The binder covers a strand along the edge of its target, a peptidase S24/S26A/S26B/S26C domain-containing protein from Pseudomonadota. This surface includes a run of isoleucines and valines, with an aspartate-bearing loop at one end and a lysine at the other. All structures here are computer models, and every effect on binding is predicted from them rather than measured.

Target sequence: MIDEGIYDGDIVVISKTNLAETGDIVVALIDENEVTLKKFRSFKNSIALEPSNKNFKTRIFGKDRVTIQGKLVGLIRKF

Starting binder, 88 residues: NREYQLLAIQGGKIVLIVTIEKDEDDEEEFLKRFGRVVEIMFEILELIRQYRNASGEERKKIAEKIRKLYEELRKLPGVKVRPEIELQ

This is the structural model for those sequences.
Amino acid sequence: MIDEGIYDGDIVVISKTNLAETGDIVVALIDENEVTLKKFRSFKNSIALEPSNKNFKTRIFGKDRVTIQGKLVGLIRKF
Amino acid sequence: NREYQLLAIQGGKIVLIVTIEKDEDDEEEFLKRFGRVVEIMFEILELIRQYRNASGEERKKIAEKIRKLYEELRKLPGVKVRPEIELQ
Repeated sequence: MIDEGIYDGDIVVISKTNLAETGDIVVALIDENEVTLKKFRSFKNSIALEPSNKNFKTRIFGKDRVTIQGKLVGLIRKF
Repeated sequence: NREYQLLAIQGGKIVLIVTIEKDEDDEEEFLKRFGRVVEIMFEILELIRQYRNASGEERKKIAEKIRKLYEELRKLPGVKVRPEIELQ
């Protein structure tokens, strides 16, 4: 879950919403079980959840499998 | 009332989710709670790091410290805690 600018030990701040636009970084619940933080892209019948790390692949889901829980609004990092 | 989720990240994974509610009428009290939550979350993050590197009785001691901090978080008004790792 390394995004550009998100490191191990960070606290990510999410504003709760079920509304997301392509380009938002979101918290998504997949199959009522898996919670993930990814860049969101919406298509007519599907949702892509894009990793920021190039070593991982975009995962594509039917819209019925994904619940958007919120979107990223802030980052807290301890030095 | 608005809700925020704070996600603690370690090893590229979410290891802790804390939900905090913001009351519209008391911004100063919310900021105090928010700050306390963040402090405790950083303490938990460090203990999770130590837990992953420990074994035997040391692991049990660290897990108990983490559970106590989960309970401290849960005592804060409008705060819910969802651990995303198994401790034992």

The binder's first strand pairs with the target through backbone hydrogen bonds, from Glu3 opposite target Lys16 to Ile9 opposite target Gly9 and Asp10. A turn then leads into its second strand, while its first helix lies over target Ile11 and Ile76. All edits are to the binder, and the starting design is the initial running best.

Variant 1 is Ala8Asn/Val38Ile/Met41Lys. Ala8 grazes target Asp10, while the helix residues Val38 and Met41 rest against target Ile76 and Ile11, respectively. Predicted affinity falls. Asn8 makes only light contact, and both new helix residues keep their partners. A plausible cost is the charge that Lys41 brings to a hydrophobic patch, although the edits cannot be judged separately.

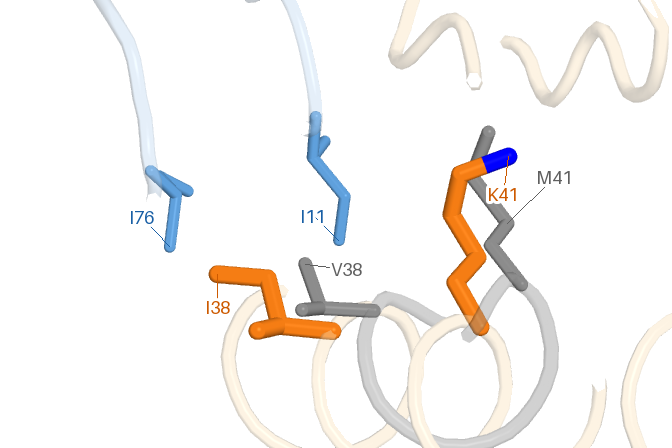
Val38Ile and Met41Lys beside target Ile11 and Ile76, with old side chains in gray, new ones in orange and target residues in blue. In every panel, a dashed line is a polar contact in that particular model; a bond that most other predictions lack is treated as absent in the text.

Variant 2, Glu3Arg/Leu6Ile/Leu7Tyr, alters the first strand. Glu3 forms a salt bridge with target Lys16, Leu6 touches target Ile11, and Leu7 lies against target Ile14 and Val27. Predicted binding is weaker. Arg3 puts a positive charge near the lysine, Ile6 only skims the target, and Tyr7 loses Val27. Binder Ile9 and Met41 also lose side-chain contacts, which suggests that the new shapes fit the hydrophobic surface less closely.

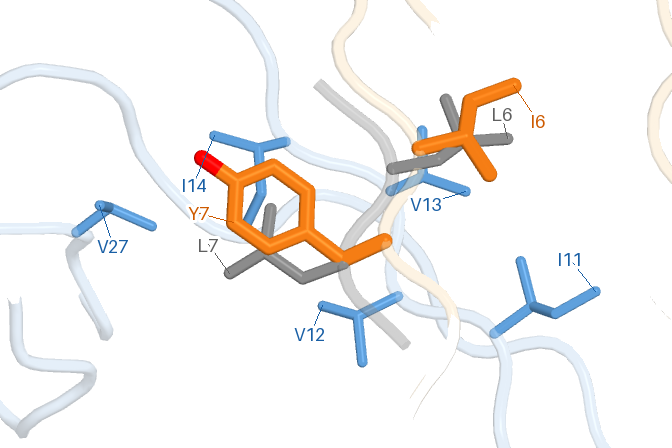
Leu7Tyr and Leu6Ile with target Ile11, Val12, Val13, Ile14 and Val27.

In variant 3, Leu6Trp/Phe34Val, the replaced leucine touches target Ile11 and the phenylalanine touches target Ile76. The pair is predicted to diminish binding. Trp6 reaches both Ile11 and Val13 of the target, but Val34 makes no lasting contact. Losing the large ring over Ile76 may outweigh the added contact, or the tryptophan may itself be too bulky.

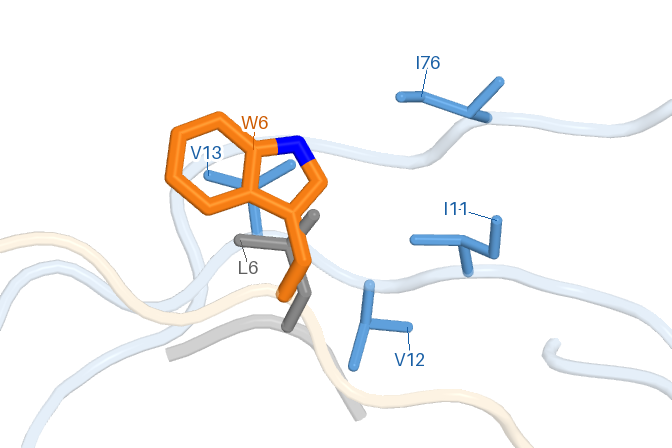
Leu6Trp with target Ile11, Val12, Val13 and Ile76.

Variant 4 is Gln5Ile/Gln10Ser. Gln5 pairs with target Ile14 through its backbone, and Gln10 brushes target Asp8. Predicted affinity rises, and this variant becomes the running best. Ile5 keeps the backbone bond and adds side-chain contact with target Ile14, while Ser10 remains peripheral. Isoleucine suits a strand and can cover a nonpolar neighbor, making it the likelier contributor, though it is not tested alone.

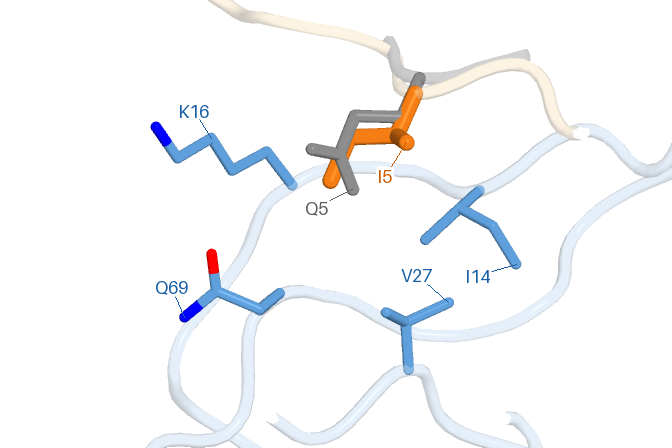
Gln5Ile with target Ile14, Lys16, Val27 and Gln69.

Variant 5 applies Ile5Leu/Ser10Asp/Arg82Val to that design. Ile5 lies against target Ile14, Ser10 grazes target Asp8, and Arg82, in the third strand, has no steady partner. Predicted affinity is essentially unchanged, so the edits are not kept. Leu5 makes the same contacts as isoleucine, Asp10 sits near the like charge of target Asp8, and Val82 stays unengaged. The changes may all be minor, or they may cancel.

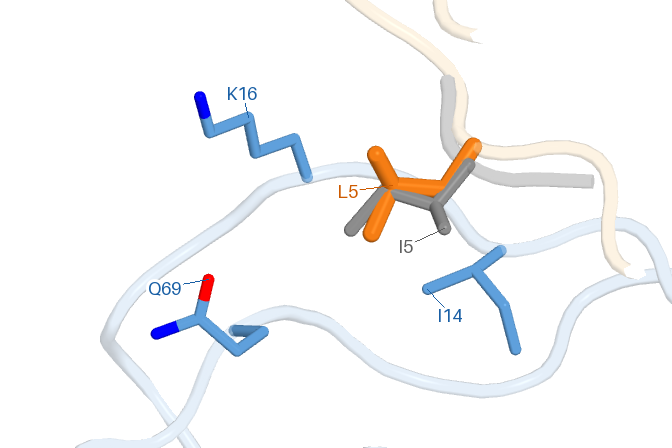
Ile5Leu with target Ile14, Lys16 and Gln69.

Variant 6 is Ile5Leu/Lys22Tyr/Ile66Val. Ile5 again starts against target Ile14, whereas Lys22 in a loop and Ile66 in the second helix make no regular contact. The combination is predicted to boost binding and becomes the running best. Leu5 retains target Ile14, and neither distant replacement engages the target. Elsewhere, binder Leu7 picks up target Val27 and binder Ile9 picks up target Ile6. The strand may be seated better, but the contacts do not reveal which edit is responsible.

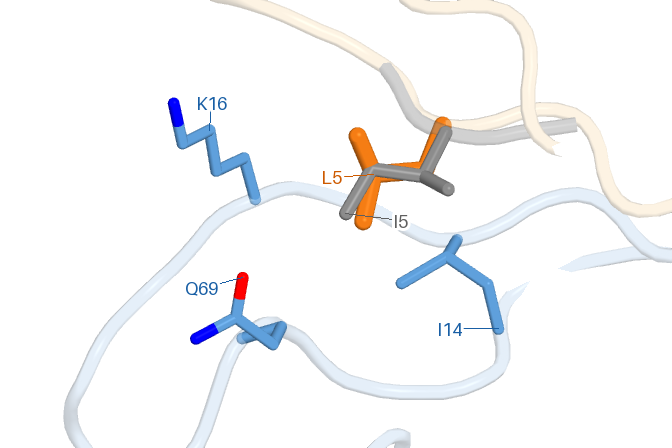
Ile5Leu alongside target Ile14, Lys16 and Gln69.

Variant 7 is Ile9Tyr/Phe34Thr/Met41Gly. Ile9 touches target Ile6 and Val12 and forms backbone bonds with target Gly9 and Asp10. Phe34 and Met41 cover target Ile76 and Ile11. Predicted affinity is far lower. Tyr9 meets target Leu37 instead of its former side-chain partners and loses the Asp10 bond. Thr34 loses contact, and Gly41 hardly reaches Ile11. Strand pairing and hydrophobic cover probably suffer together, and glycine may also loosen the helix.

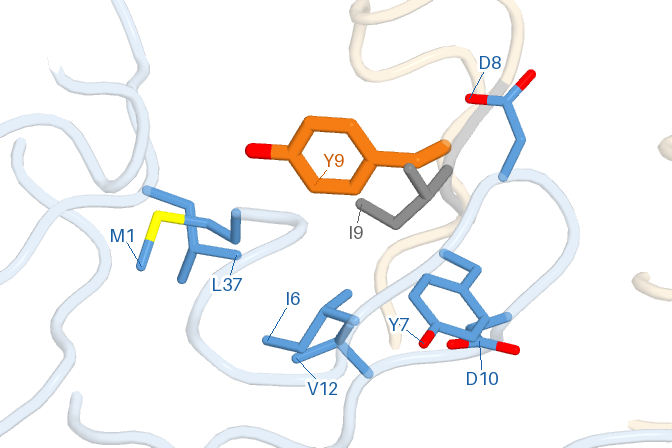
Ile9Tyr with target Ile6, Asp10, Val12 and Leu37 among the residues drawn.

Variant 8, Ala8Leu/Ile9Leu/Gly12Leu, changes the strand's end and the turn. Ala8 grazes target Asp10, Ile9 touches target Ile6 and Val12, and the backbone of Gly12 bonds to target Asp8. The set is predicted to be harmless but offers no gain, and it is set aside. Leu8 makes only light contacts, and Leu9 keeps Val12 and both backbone partners while losing Ile6. Leu12 gives up the bond to Asp8, but binder Arg49 forms a salt bridge there, which may compensate.

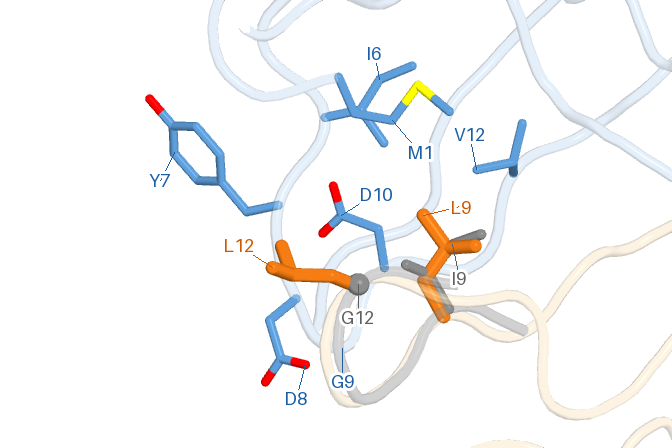
Ile9Leu and Gly12Leu with the target loop from Ile6 to Asp10, plus target Met1 and Val12.

Variant 9 is Glu3Lys/Lys68Ala. Glu3 holds the salt bridge to target Lys16, and Lys68 has no steady contact. Predicted binding stays about the same, as does the running best. Lys3 loses the bridge but preserves the backbone bond and side-chain contact with Lys16, which binder Leu5 now also touches. The charge pair seems to contribute little, as is common where water can screen it.

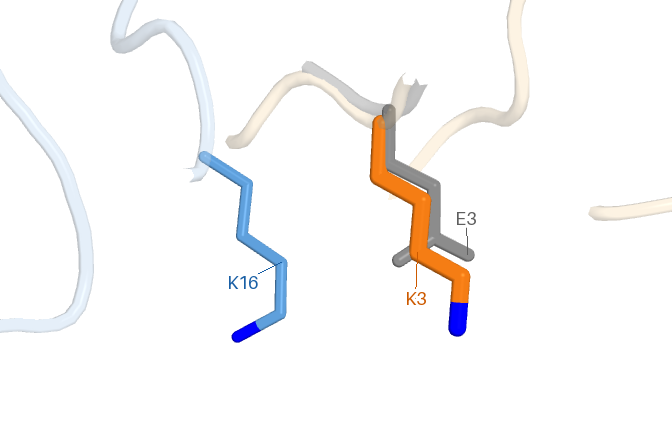
Glu3Lys beside target Lys16.

Variant 10 is Leu5Tyr/Leu45Val/Arg82Gln. Leu5 touches target Ile14, Leu45 in the first helix rests on target Gly9, and Arg82 now skims target Leu29, Asn33 and Val35. Predicted affinity is lower. Tyr5 reaches target Ile14 and Lys16, but Val45 and Gln82 have no stable partners, and binder Leu6, Leu7 and Ile9 each lose a contact. Valine may be too short to reach Gly9, and the tyrosine may disturb the strand's fit.

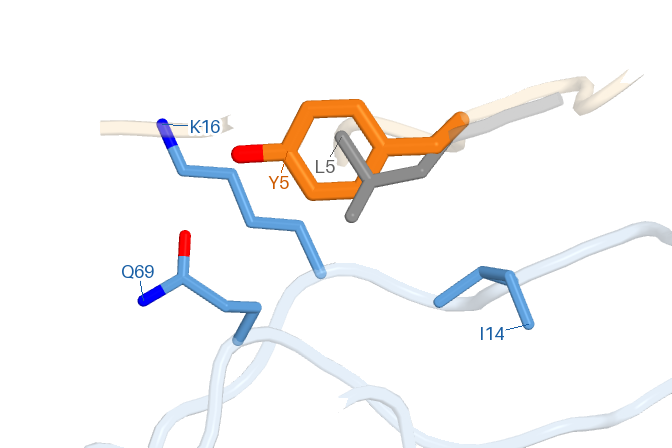
Leu5Tyr with target Ile14, Lys16 and Gln69.

In variant 11, Ile14Gly/Leu45Gln, the binder's Ile14 starts against target Thr36 and Leu45 against target Gly9. Predicted affinity falls sharply. Gln45 keeps Gly9 and adds a hydrogen bond to the backbone of target Asp10, but Gly14 loses contact. Binder Leu6 and Leu7 also lose hydrophobic partners. Glycine is a poor strand former, so the second strand may no longer support the first; the polar glutamine could add to the cost.

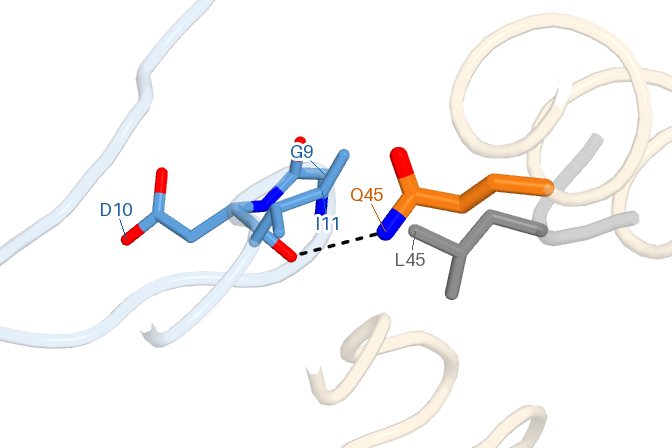
Leu45Gln with target Gly9, Asp10 and Ile11.

Variant 12 is Leu6Phe/Leu7Ala/Ile9Pro. On the target, Leu6 touches Ile11 and Val13, Leu7 touches Ile14 and Val27, and Ile9 touches Ile6 and Val12. Predicted binding is much weaker. Of those side-chain contacts, only the one between Phe6 and Ile11 survives. Proline has no amide hydrogen to donate, and the backbone bond to target Asp10 disappears too. The loss probably reflects both stripped hydrophobic contact and interrupted strand pairing.

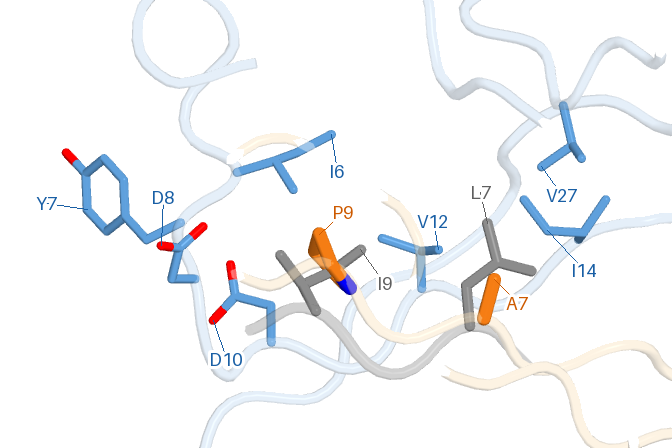
Ile9Pro and Leu7Ala with target Ile6, Asp10, Val12, Ile14 and Val27 among the residues drawn.

Variant 13 is Tyr4Met/Leu5Asp/Gly11Asn. Tyr4 lies against target Ser15, Leu5 against target Ile14, and the backbone of Gly11 bonds to target Asp8. These edits are predicted to be very harmful. Asn11 preserves its bond and Met4 shifts to target Val13, but Asp5 keeps only its backbone pairing. Binder Glu3 loses its backbone bond to target Lys16, and Leu7 loses target Val27. Aspartate, charged and poorly suited to strands, may fray this end of the interface.

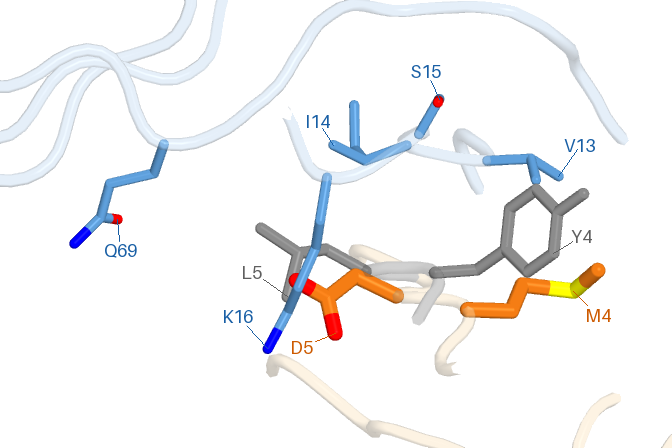
Leu5Asp and Tyr4Met with target Val13, Ile14, Ser15, Lys16 and Gln69.

Variant 14, Asn1Ser/Glu3Lys, replaces a terminal residue with no steady contact and the glutamate that bridges to target Lys16. Predicted affinity holds level, and neither edit is adopted. Ser1 remains unengaged, and Lys3 still pairs with and lies against Lys16, again suggesting that the salt bridge is dispensable.

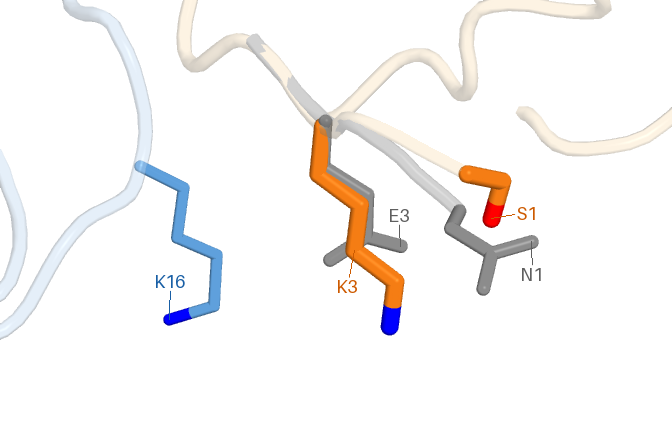
Glu3Lys and Asn1Ser, with target Lys16 drawn.

Variant 15 is Glu3Lys/Asp26His. Glu3 starts in its bridge with target Lys16, while Asp26 sits in a loop without a target partner. There is no clear change in predicted binding, and the running best stands. His26 adds no contact, and Lys3 behaves as before, its long side chain apparently an adequate substitute beside Lys16.

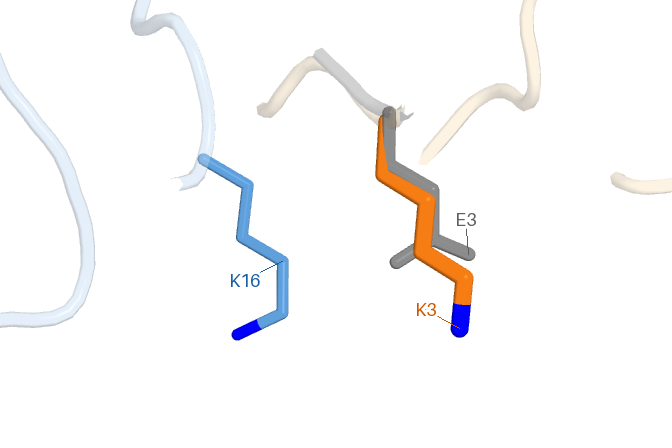
Glu3Lys next to target Lys16.

Variant 16 is Glu3Asp/Ile17Lys. Glu3 bridges to target Lys16, and Ile17, in the second strand, touches target Val35. The pair is predicted to diminish binding. Asp3 keeps the backbone bond but not the bridge, Lys17 loses Val35, and binder Leu7 loses target Val27. Since the Lys3 variants manage without the bridge, the likelier cost is replacing hydrophobic Ile17 with a charge, although aspartate may also weaken the strand.

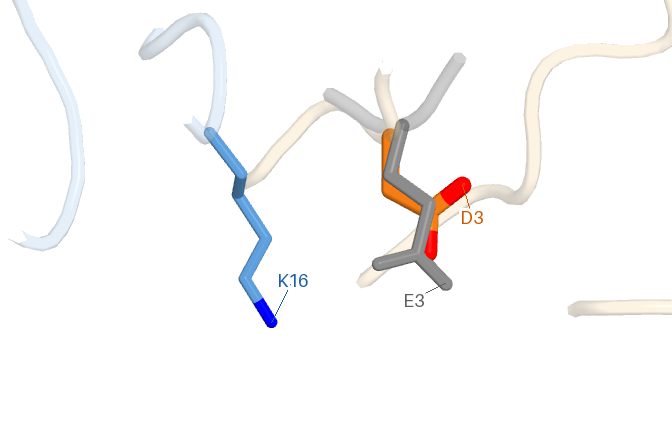
Glu3Asp beside target Lys16.

Variant 17 is Tyr4His/Leu5Glu/Leu45Gln, whose original residues touch target Ser15, Ile14 and Gly9, respectively. Predicted affinity is much lower. Glu5 gains a salt bridge with target Lys16 and Gln45 bonds to the backbone of target Asp10. However, Glu5 loses side-chain contact with target Ile14, His4 only brushes the strand, and binder Leu7 and Ile9 lose target Val27 and Ile6. The new polar bonds apparently cannot repay the lost hydrophobic contact.

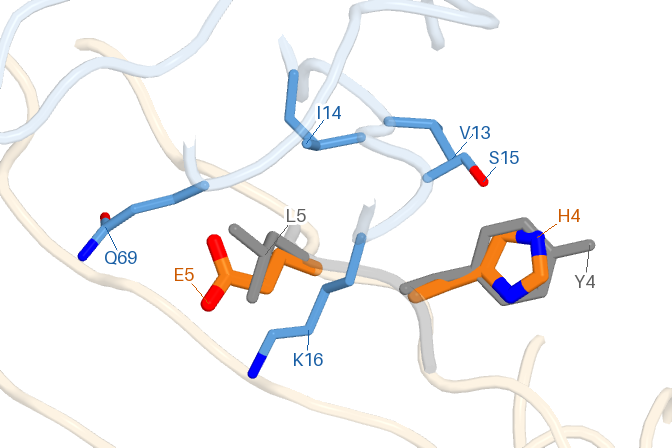
Leu5Glu and Tyr4His with target Val13, Ile14, Ser15, Lys16 and Gln69.

The best design overall is variant 6, which carries Gln5Leu/Gln10Ser/Lys22Tyr/Ile66Val relative to the start. Its predicted binding is stronger than that of the starting design, and its interface is modelled with confidence.

Final binder: NREYLLLAISGGKIVLIVTIEYDEDDEEEFLKRFGRVVEIMFEILELIRQYRNASGEERKKIAEKVRKLYEELRKLPGVKVRPEIELQ

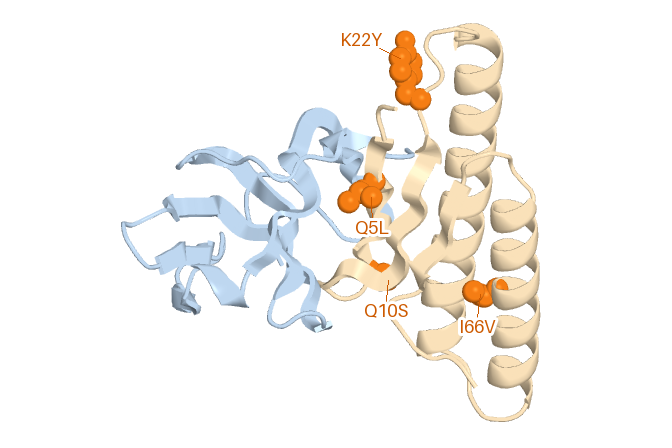
The whole final complex, with the target in pale blue, the binder in pale orange and side chains that differ from the start as orange spheres.

For this target, the predictions favor an unbroken binder strand, paired through positions 3, 5, 7 and 9, with medium-sized aliphatic side chains along it. That means leucine or isoleucine at 5 against target Ile14, leucine at 6 over target Ile11 and Val13, leucine at 7 against target Ile14 and Val27, and isoleucine or leucine at 9 against target Val12. Position 3 accepts glutamate or lysine.

Around that strand, the favored designs keep binder Tyr4 on target Ser15, and binder Ile14 and Ile17 on target Thr36 and Val35. Their helix is hydrophobic, with Phe34, Val38, Met41 and Phe42 covering target Ile11 and Ile76, and Leu45 reaching target Gly9. Because the edits come in groups, these preferences are inferences. The predictions argue against acidic residues at 5, proline or glycine in the strands, aromatic replacements at 5, 6, 7 and 9, smaller side chains at 34, and trading hydrophobic contact for an extra hydrogen bond or salt bridge.